Researcher: The target is a 4'-phosphopantetheinyl transferase superfamily protein from Chloroflexota: MSHWQVDLYIGHYSELYKRQDELSILLSEDEKARAARFISDAVRDRFIIGRGFLRKTLARYTQTPIRFIYGVRNKPYVKGVSFNLSHSQDVLLLAVTRGEVALGVDVEAIRPMKEMETVARDNFSDWEYQQWSTLPQSTRTKAFYTCWTRKEAYIKAVGDGFALPLDAFDVSVLPDDDPPDILRADGDDPHRWRLYHLEPEAGYVGALCIAGEAEISVPFD

The starting nanobody, numbered sequentially, is: EVQLVESGGGLVQPGGSLRLSCAASGRTDFVRVMAWFRQAPGQEREFVAGIDLEDEDELYADSVRGRFTNSRDNSKNTLYLQMNSLRAEDTAVYYCAASLFGSHFIHLNPKYYQYWGQGTLVTVSS

Backbone model:
């Protein structure tokens, strides 16, 4: 099993808005053109901030100007650096490592959702749903997002997520799982992957999935 | 709850154009992906086009690529489907669908969409 130094960067839209002009300068010409096509100011600003945050961070790992290569799903790629970005509410979460490895990261704000039971029933595997639905009500909301972020991190690490049925694999459901794991995966070897539970800040949960073992650090700014 | 209301369907000649609208209301802050599906008589509901509301990533079915375009007006929480160069095989009831939070990709399978509109009929006939 390969070992990787994975750096986690946590950003906040509410703080990054203050530096939007600085971040917007970092965008490439095609990204500036994309930003100009957004009708919504809010969507445009979040795109600029997210992409600027990404580019500023990746400048620590590779030479500037950074030239992204885009795959089938228009996901950006940089040779020699593996990374994945997720955001929820005010939080951006970026995982970066040197080298070439499959990895995915996901973050979610823990919020009540009226539709939670329906979403869990329709998207979790039967096993995951059974584990989740038997929990005390006071713990179900956090466990829902824990399971969800683990599933999303795995899908993003696999990299063909739009074709992957969400019920074709099982992830461990509980926040206290130690370690969390992929328990079953149709058409894949679950033992090639490692899951890591993340709590980037109060009120959020997340997950990192990687094809290898990770030493996770949060670098000073 | 999210409510989705489609409009803009109608009768159009082959080669013509139509613009469908999907107005979203309610708790739309959980909505990550909006998509169009269609169902012709005797057929299963099939994916047409979708958009990730956060980064404007788009996906189109091969049968409509280059002819159909998503766009949106966030001030009205409205998704549009511009349909050009319409063909007889585009005749169907068109549905707007919304997938809640978390997903970073656009699903082709209807089961992953929690909210659906009532549908609007598009007929392409000479």

Modeller: All structures and binding changes here are computational predictions, not measurements.

Researcher: Does p.Leu100Glu with p.Tyr112Phe, both in CDR3, reduce the binder's affinity?

Modeller: Yes, predicted affinity falls, so the starting design remains the incumbent. Leu100 rests against target Glu115 and Val119, whereas glutamate finds no stable partner. Phe112 lacks the hydroxyl that probably makes tyrosine's hydrogen bond to the target's Leu166 backbone, and meets target Trp148 instead. The pose shifts, and either mutation could be responsible.

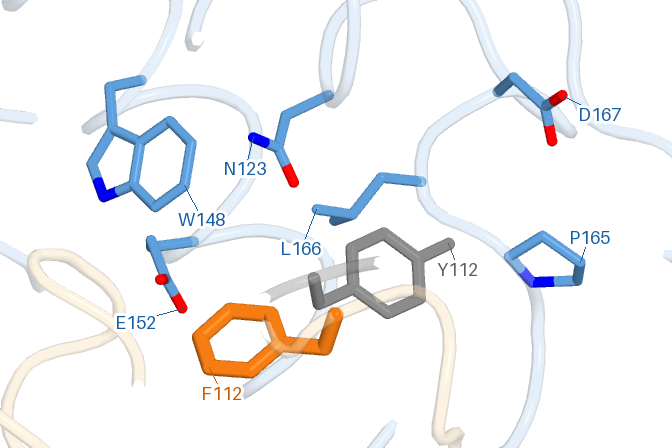
Mutation p.Tyr112Phe, with the old side chain gray, the new one orange, and target residues including Trp148 and Leu166 blue. Dashes in these pictures mark polar contacts in a single prediction; only those that persist from model to model count as bonds in the text.

Researcher: Is p.Arg32Leu in CDR1 with p.Phe101Trp in CDR3 an improvement over the incumbent?

Modeller: No, it is predicted to be a large step backward. Arg32 only grazes target His87, but Phe101 nestles among target Glu108, Met113, Phe144, Tyr145 and Trp148. Tryptophan may be too bulky there, though this candidate has no reliable pose to explain its result.

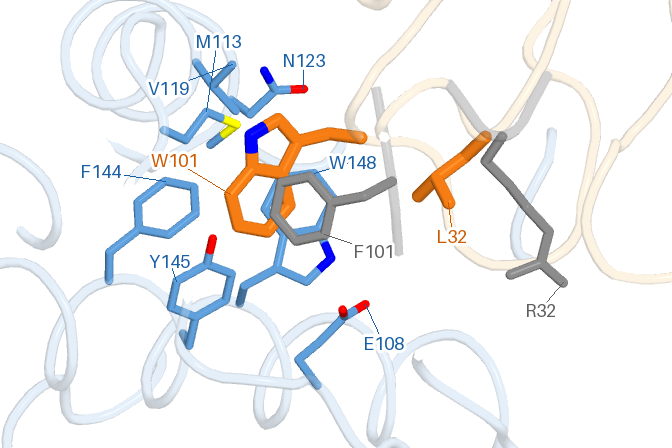
Mutations p.Phe101Trp and p.Arg32Leu overlaid on the earlier pose, with target Met113, Tyr145 and Trp148.

Researcher: Characterise the binding outcome of p.Ser103Tyr with p.Tyr112Val in CDR3.

Modeller: Predicted binding is impaired. Ser103 hardly reaches target Glu152, while Tyr103 lies against target Trp148, Glu152 and Leu166. Val112, however, gives up the backbone hydrogen bond and close fit at target Leu166, a loss that may outweigh the added packing.

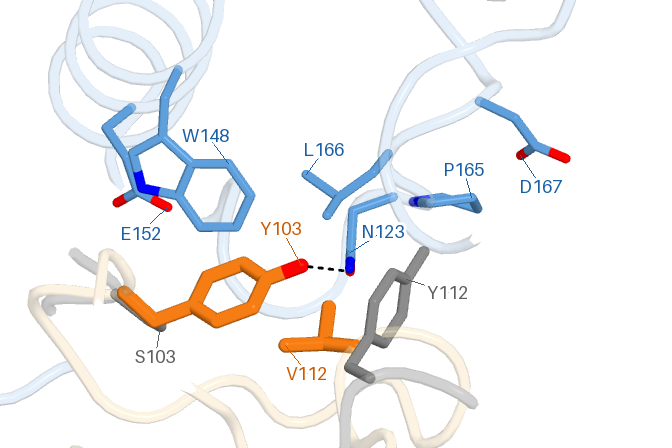
Mutations p.Ser103Tyr and p.Tyr112Val, with target Trp148, Glu152 and Leu166.

Researcher: Does binding survive p.Phe101Met intact?

Modeller: Yes, and it is predicted to improve, making this the incumbent. Methionine keeps target Met113, Phe144, Tyr145 and Trp148 as neighbours and trades Glu108 for Val119. A flexible hydrophobic chain plausibly fits this largely nonpolar pocket better than a rigid ring.

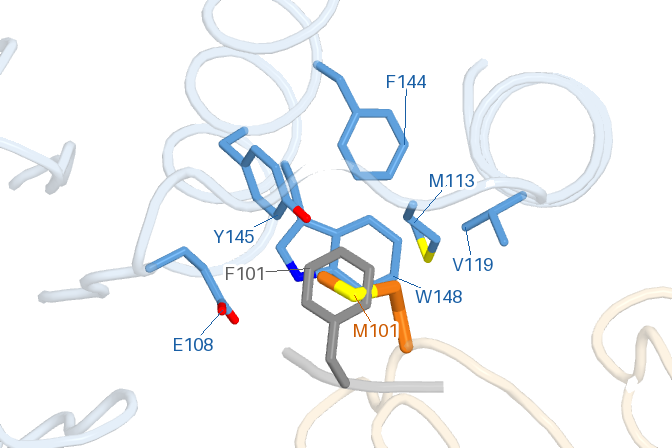
Mutation p.Phe101Met, with target Met113, Val119, Phe144, Tyr145 and Trp148.

Researcher: Does p.Gly102Arg with p.Tyr112Ser, both in CDR3, lower affinity?

Modeller: Yes, modelled affinity drops. Gly102 makes little contact, whereas arginine forms a salt bridge to target Asp106 and hydrogen bonds to target Ser86, His87 and Trp148. Ser112 bonds to target Asn123 but abandons Leu166, and binder Lys111 loses its salt bridge to target Asp167. The new polar contacts apparently cannot compensate.

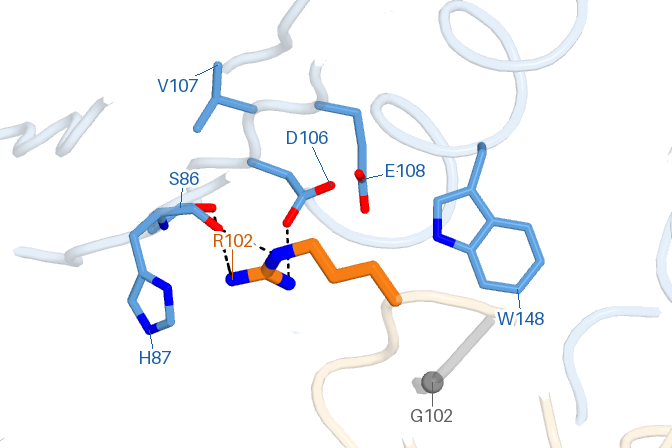
Mutation p.Gly102Arg, with target Ser86, His87, Asp106 and Trp148.

Researcher: Does p.Asp52Arg in CDR2 with p.Ser99Arg in CDR3 improve on the incumbent?

Modeller: Yes, it is a predicted improvement, and both mutations carry forward. Neither original residue holds the target steadily. Arg99 now reaches target Asn123 with a hydrogen bond. Arg52 sits near target Arg73, a potential repulsion, but binder Asp57 gains a salt bridge to that arginine, and binder Arg32 pairs with target Glu108. Neither mutation can be credited alone.

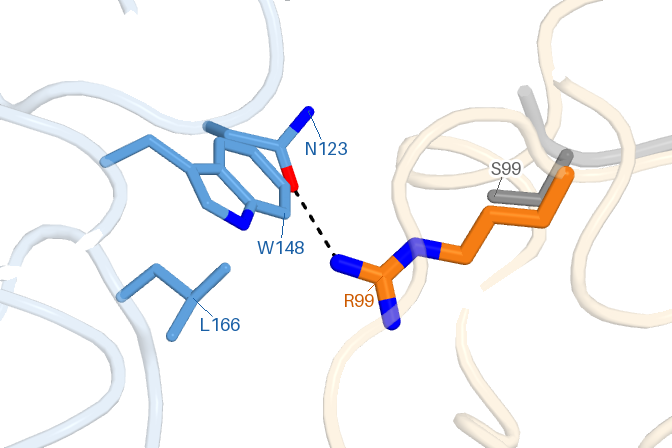
Mutation p.Ser99Arg, with target Asn123, Trp148 and Leu166.

Researcher: What is the binding outcome of p.Asp57Thr in CDR2?

Modeller: Computed binding is essentially unchanged, and the incumbent stays. Threonine gives up the salt bridge to target Arg73 and merely brushes target Arg34. Binder Arg52 also ceases to crowd Arg73, so lost attraction and relieved repulsion may cancel.

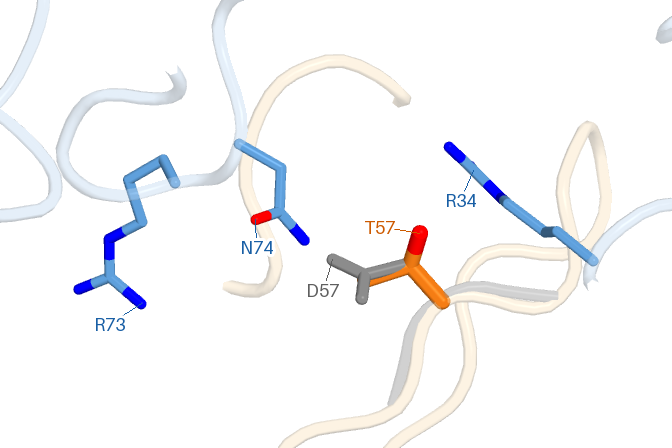
Mutation p.Asp57Thr, with target Arg34 and Arg73.

Researcher: Does binding come through p.Asp57Glu with p.Tyr112Phe intact?

Modeller: No, it is predicted to weaken greatly. Residue 57 switches its salt bridge from target Arg73 to Arg34, and the pose moves. Phe112 loses the hold on target Leu166 and only skims Phe162 and Leu164. Even conservative mutations can rearrange an interface, although their separate effects are unresolved here.

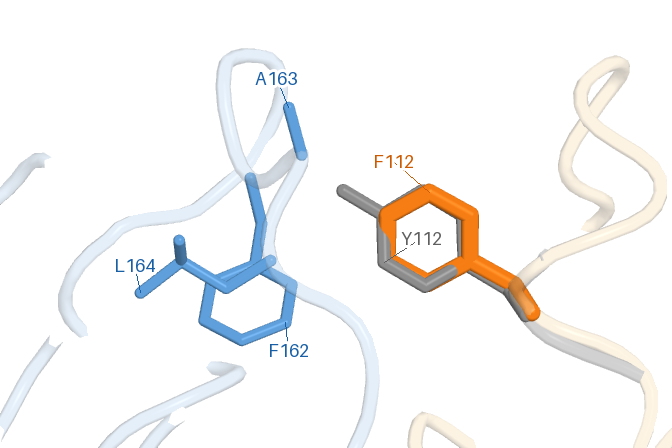
Mutation p.Tyr112Phe, with the old binder overlaid on the new pose beside target Phe162, Ala163 and Leu164.

Researcher: Do p.Glu58Thr in CDR2 and p.His104Asn and p.Phe105Leu in CDR3 together reduce affinity?

Modeller: Yes, expected affinity is lower. Residue 58 has little contact in either form. Asn104 loses histidine's packing against target Lys156, and Leu105 only grazes target Gly161 and Phe162, where phenylalanine lies against Arg73, Ile155 and Phe162. Smaller side chains may cover this patch less well, but no mutation is isolated.

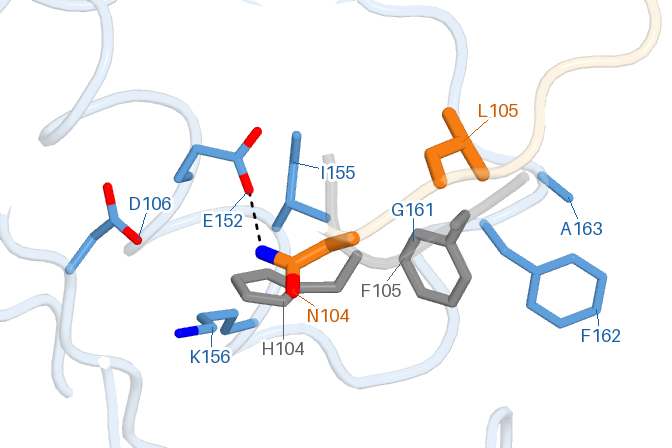
Mutations p.Phe105Leu and p.His104Asn, with target Ile155, Lys156 and Phe162.

Researcher: Is p.Leu100Ala an improvement over the incumbent?

Modeller: No, the prediction is a major step backward. Alanine keeps no lasting contact, whereas leucine reaches target Glu115 and Val119. As the only mutation, it suggests that leucine's nonpolar bulk matters here.

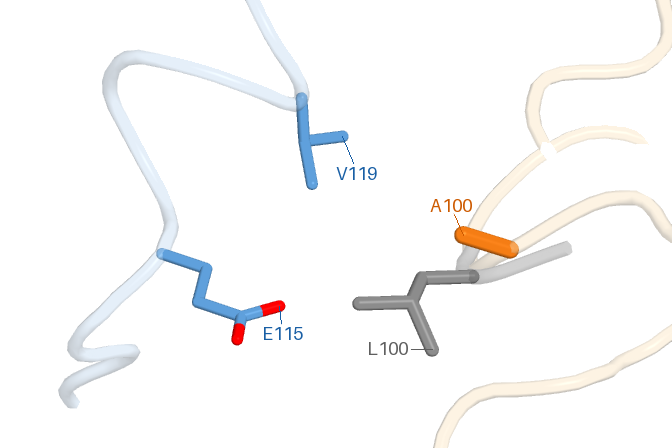
Mutation p.Leu100Ala, with target Glu115 and Val119.

Researcher: Characterise binding after p.Leu100Asp.

Modeller: It is severely impaired in the model. Aspartate gains a salt bridge and a backbone hydrogen bond with target Arg111, but leucine's packing disappears, the pose shifts, and binder Asp29 and Phe30 lose their hold on that arginine. A carboxylate probably suits neither the target's acidic Glu115 nor its nonpolar Val119.

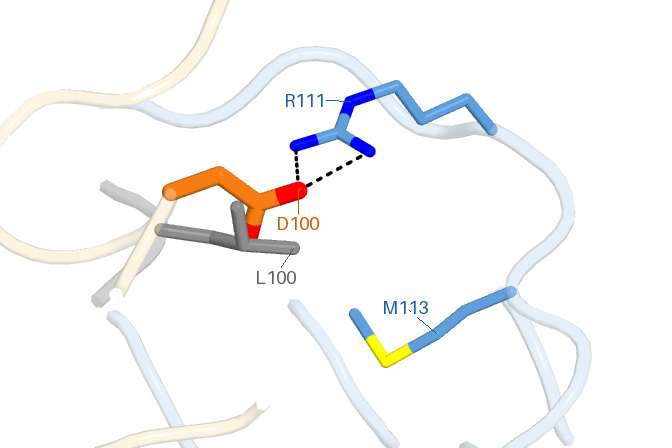
Mutation p.Leu100Asp, with the old binder overlaid on the new pose beside target Arg111 and Met113.

Researcher: Does binding survive p.Asp29Asn in CDR1 with p.Phe105Leu and p.His107Gln in CDR3?

Modeller: Yes, and predicted binding improves, so this becomes the incumbent. Asn29 loses the salt bridge to target Arg111, Leu105 sheds phenylalanine's packing, and residue 107 moves from target Ala163 to Leu166. Binder Arg27 escapes a possible repulsion from target Arg111, but the contacts do not clearly explain the gain. Leu105 appears in both a losing and a winning combination, so its own effect is uncertain.

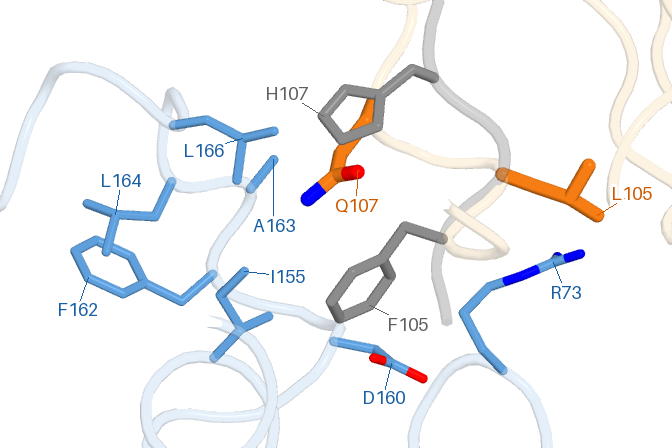
Mutations p.Phe105Leu and p.His107Gln, with target Arg73, Ala163 and Leu166.

Researcher: Does p.Tyr112Leu reduce affinity?

Modeller: Yes, predicted affinity falls sharply. Tyrosine lies against target Leu166 and hydrogen-bonds to its backbone. Leucine offers neither ring nor hydroxyl, a likely cause, though without a dependable pose its contacts are unknown.

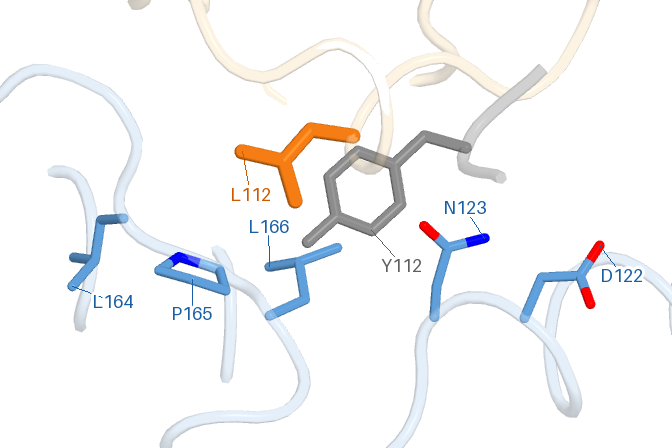
Mutation p.Tyr112Leu, with target Asp122, Asn123 and Leu166.

Researcher: Is p.Arg99His with p.Leu100His an improvement?

Modeller: No, it is a large predicted setback. His99 loses the hydrogen bond to target Asn123, and His100 leaves target Glu115 and Val119 for Trp148 as the pose changes. Histidine may lack both arginine's reach and leucine's nonpolar fit.

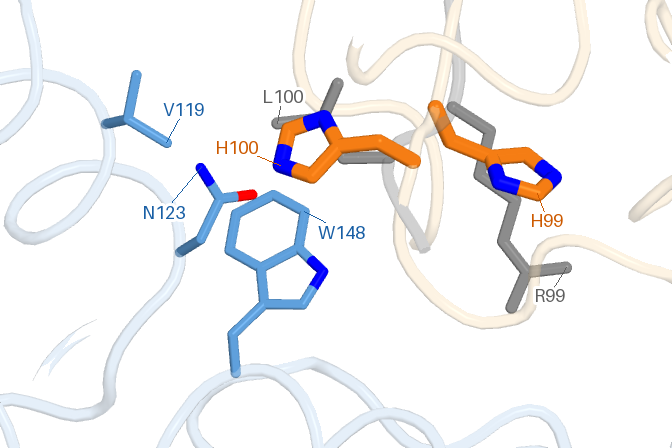
Mutations p.Leu100His and p.Arg99His, with the old binder overlaid on the new pose beside target Val119, Asn123 and Trp148.

Researcher: Which design is best overall?

Modeller: The one carrying p.Asp29Asn, p.Asp52Arg, p.Ser99Arg, p.Phe101Met, p.Phe105Leu and p.His107Gln. It has a confidently modelled interface and is predicted to bind far better than the starting design: EVQLVESGGGLVQPGGSLRLSCAASGRTNFVRVMAWFRQAPGQEREFVAGIRLEDEDELYADSVRGRFTNSRDNSKNTLYLQMNSLRAEDTAVYYCAARLMGSHLIQLNPKYYQYWGQGTLVTVSS

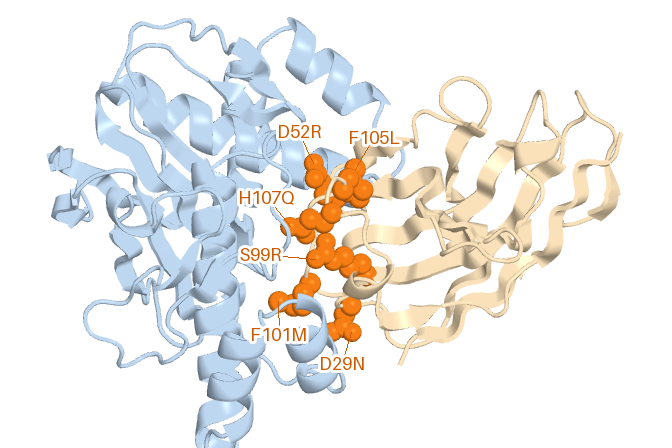
The final complex, with the target pale blue, the binder pale orange, and side chains that differ from the start as orange spheres.

Researcher: What does this target want from a binder?

Modeller: The predictions favor an interface centred on CDR3. Single mutations give the clearest evidence: leucine at 100 against target Glu115 and Val119, flexible methionine at 101 among target Met113, Tyr145 and Trp148, and tyrosine at 112 to pack against target Leu166 and bond to its backbone.

Arginine at 99, reaching target Asn123, and glutamine at 107, against target Leu166, are favored only as parts of combinations. Salt bridges from binder positions 29 and 57 appear dispensable.

The predictions argue against shrinking Leu100 or making it acidic, against replacing Tyr112 and, less certainly, against tryptophan at 101. New contacts elsewhere rescue no candidate that gives up Leu100 or Tyr112.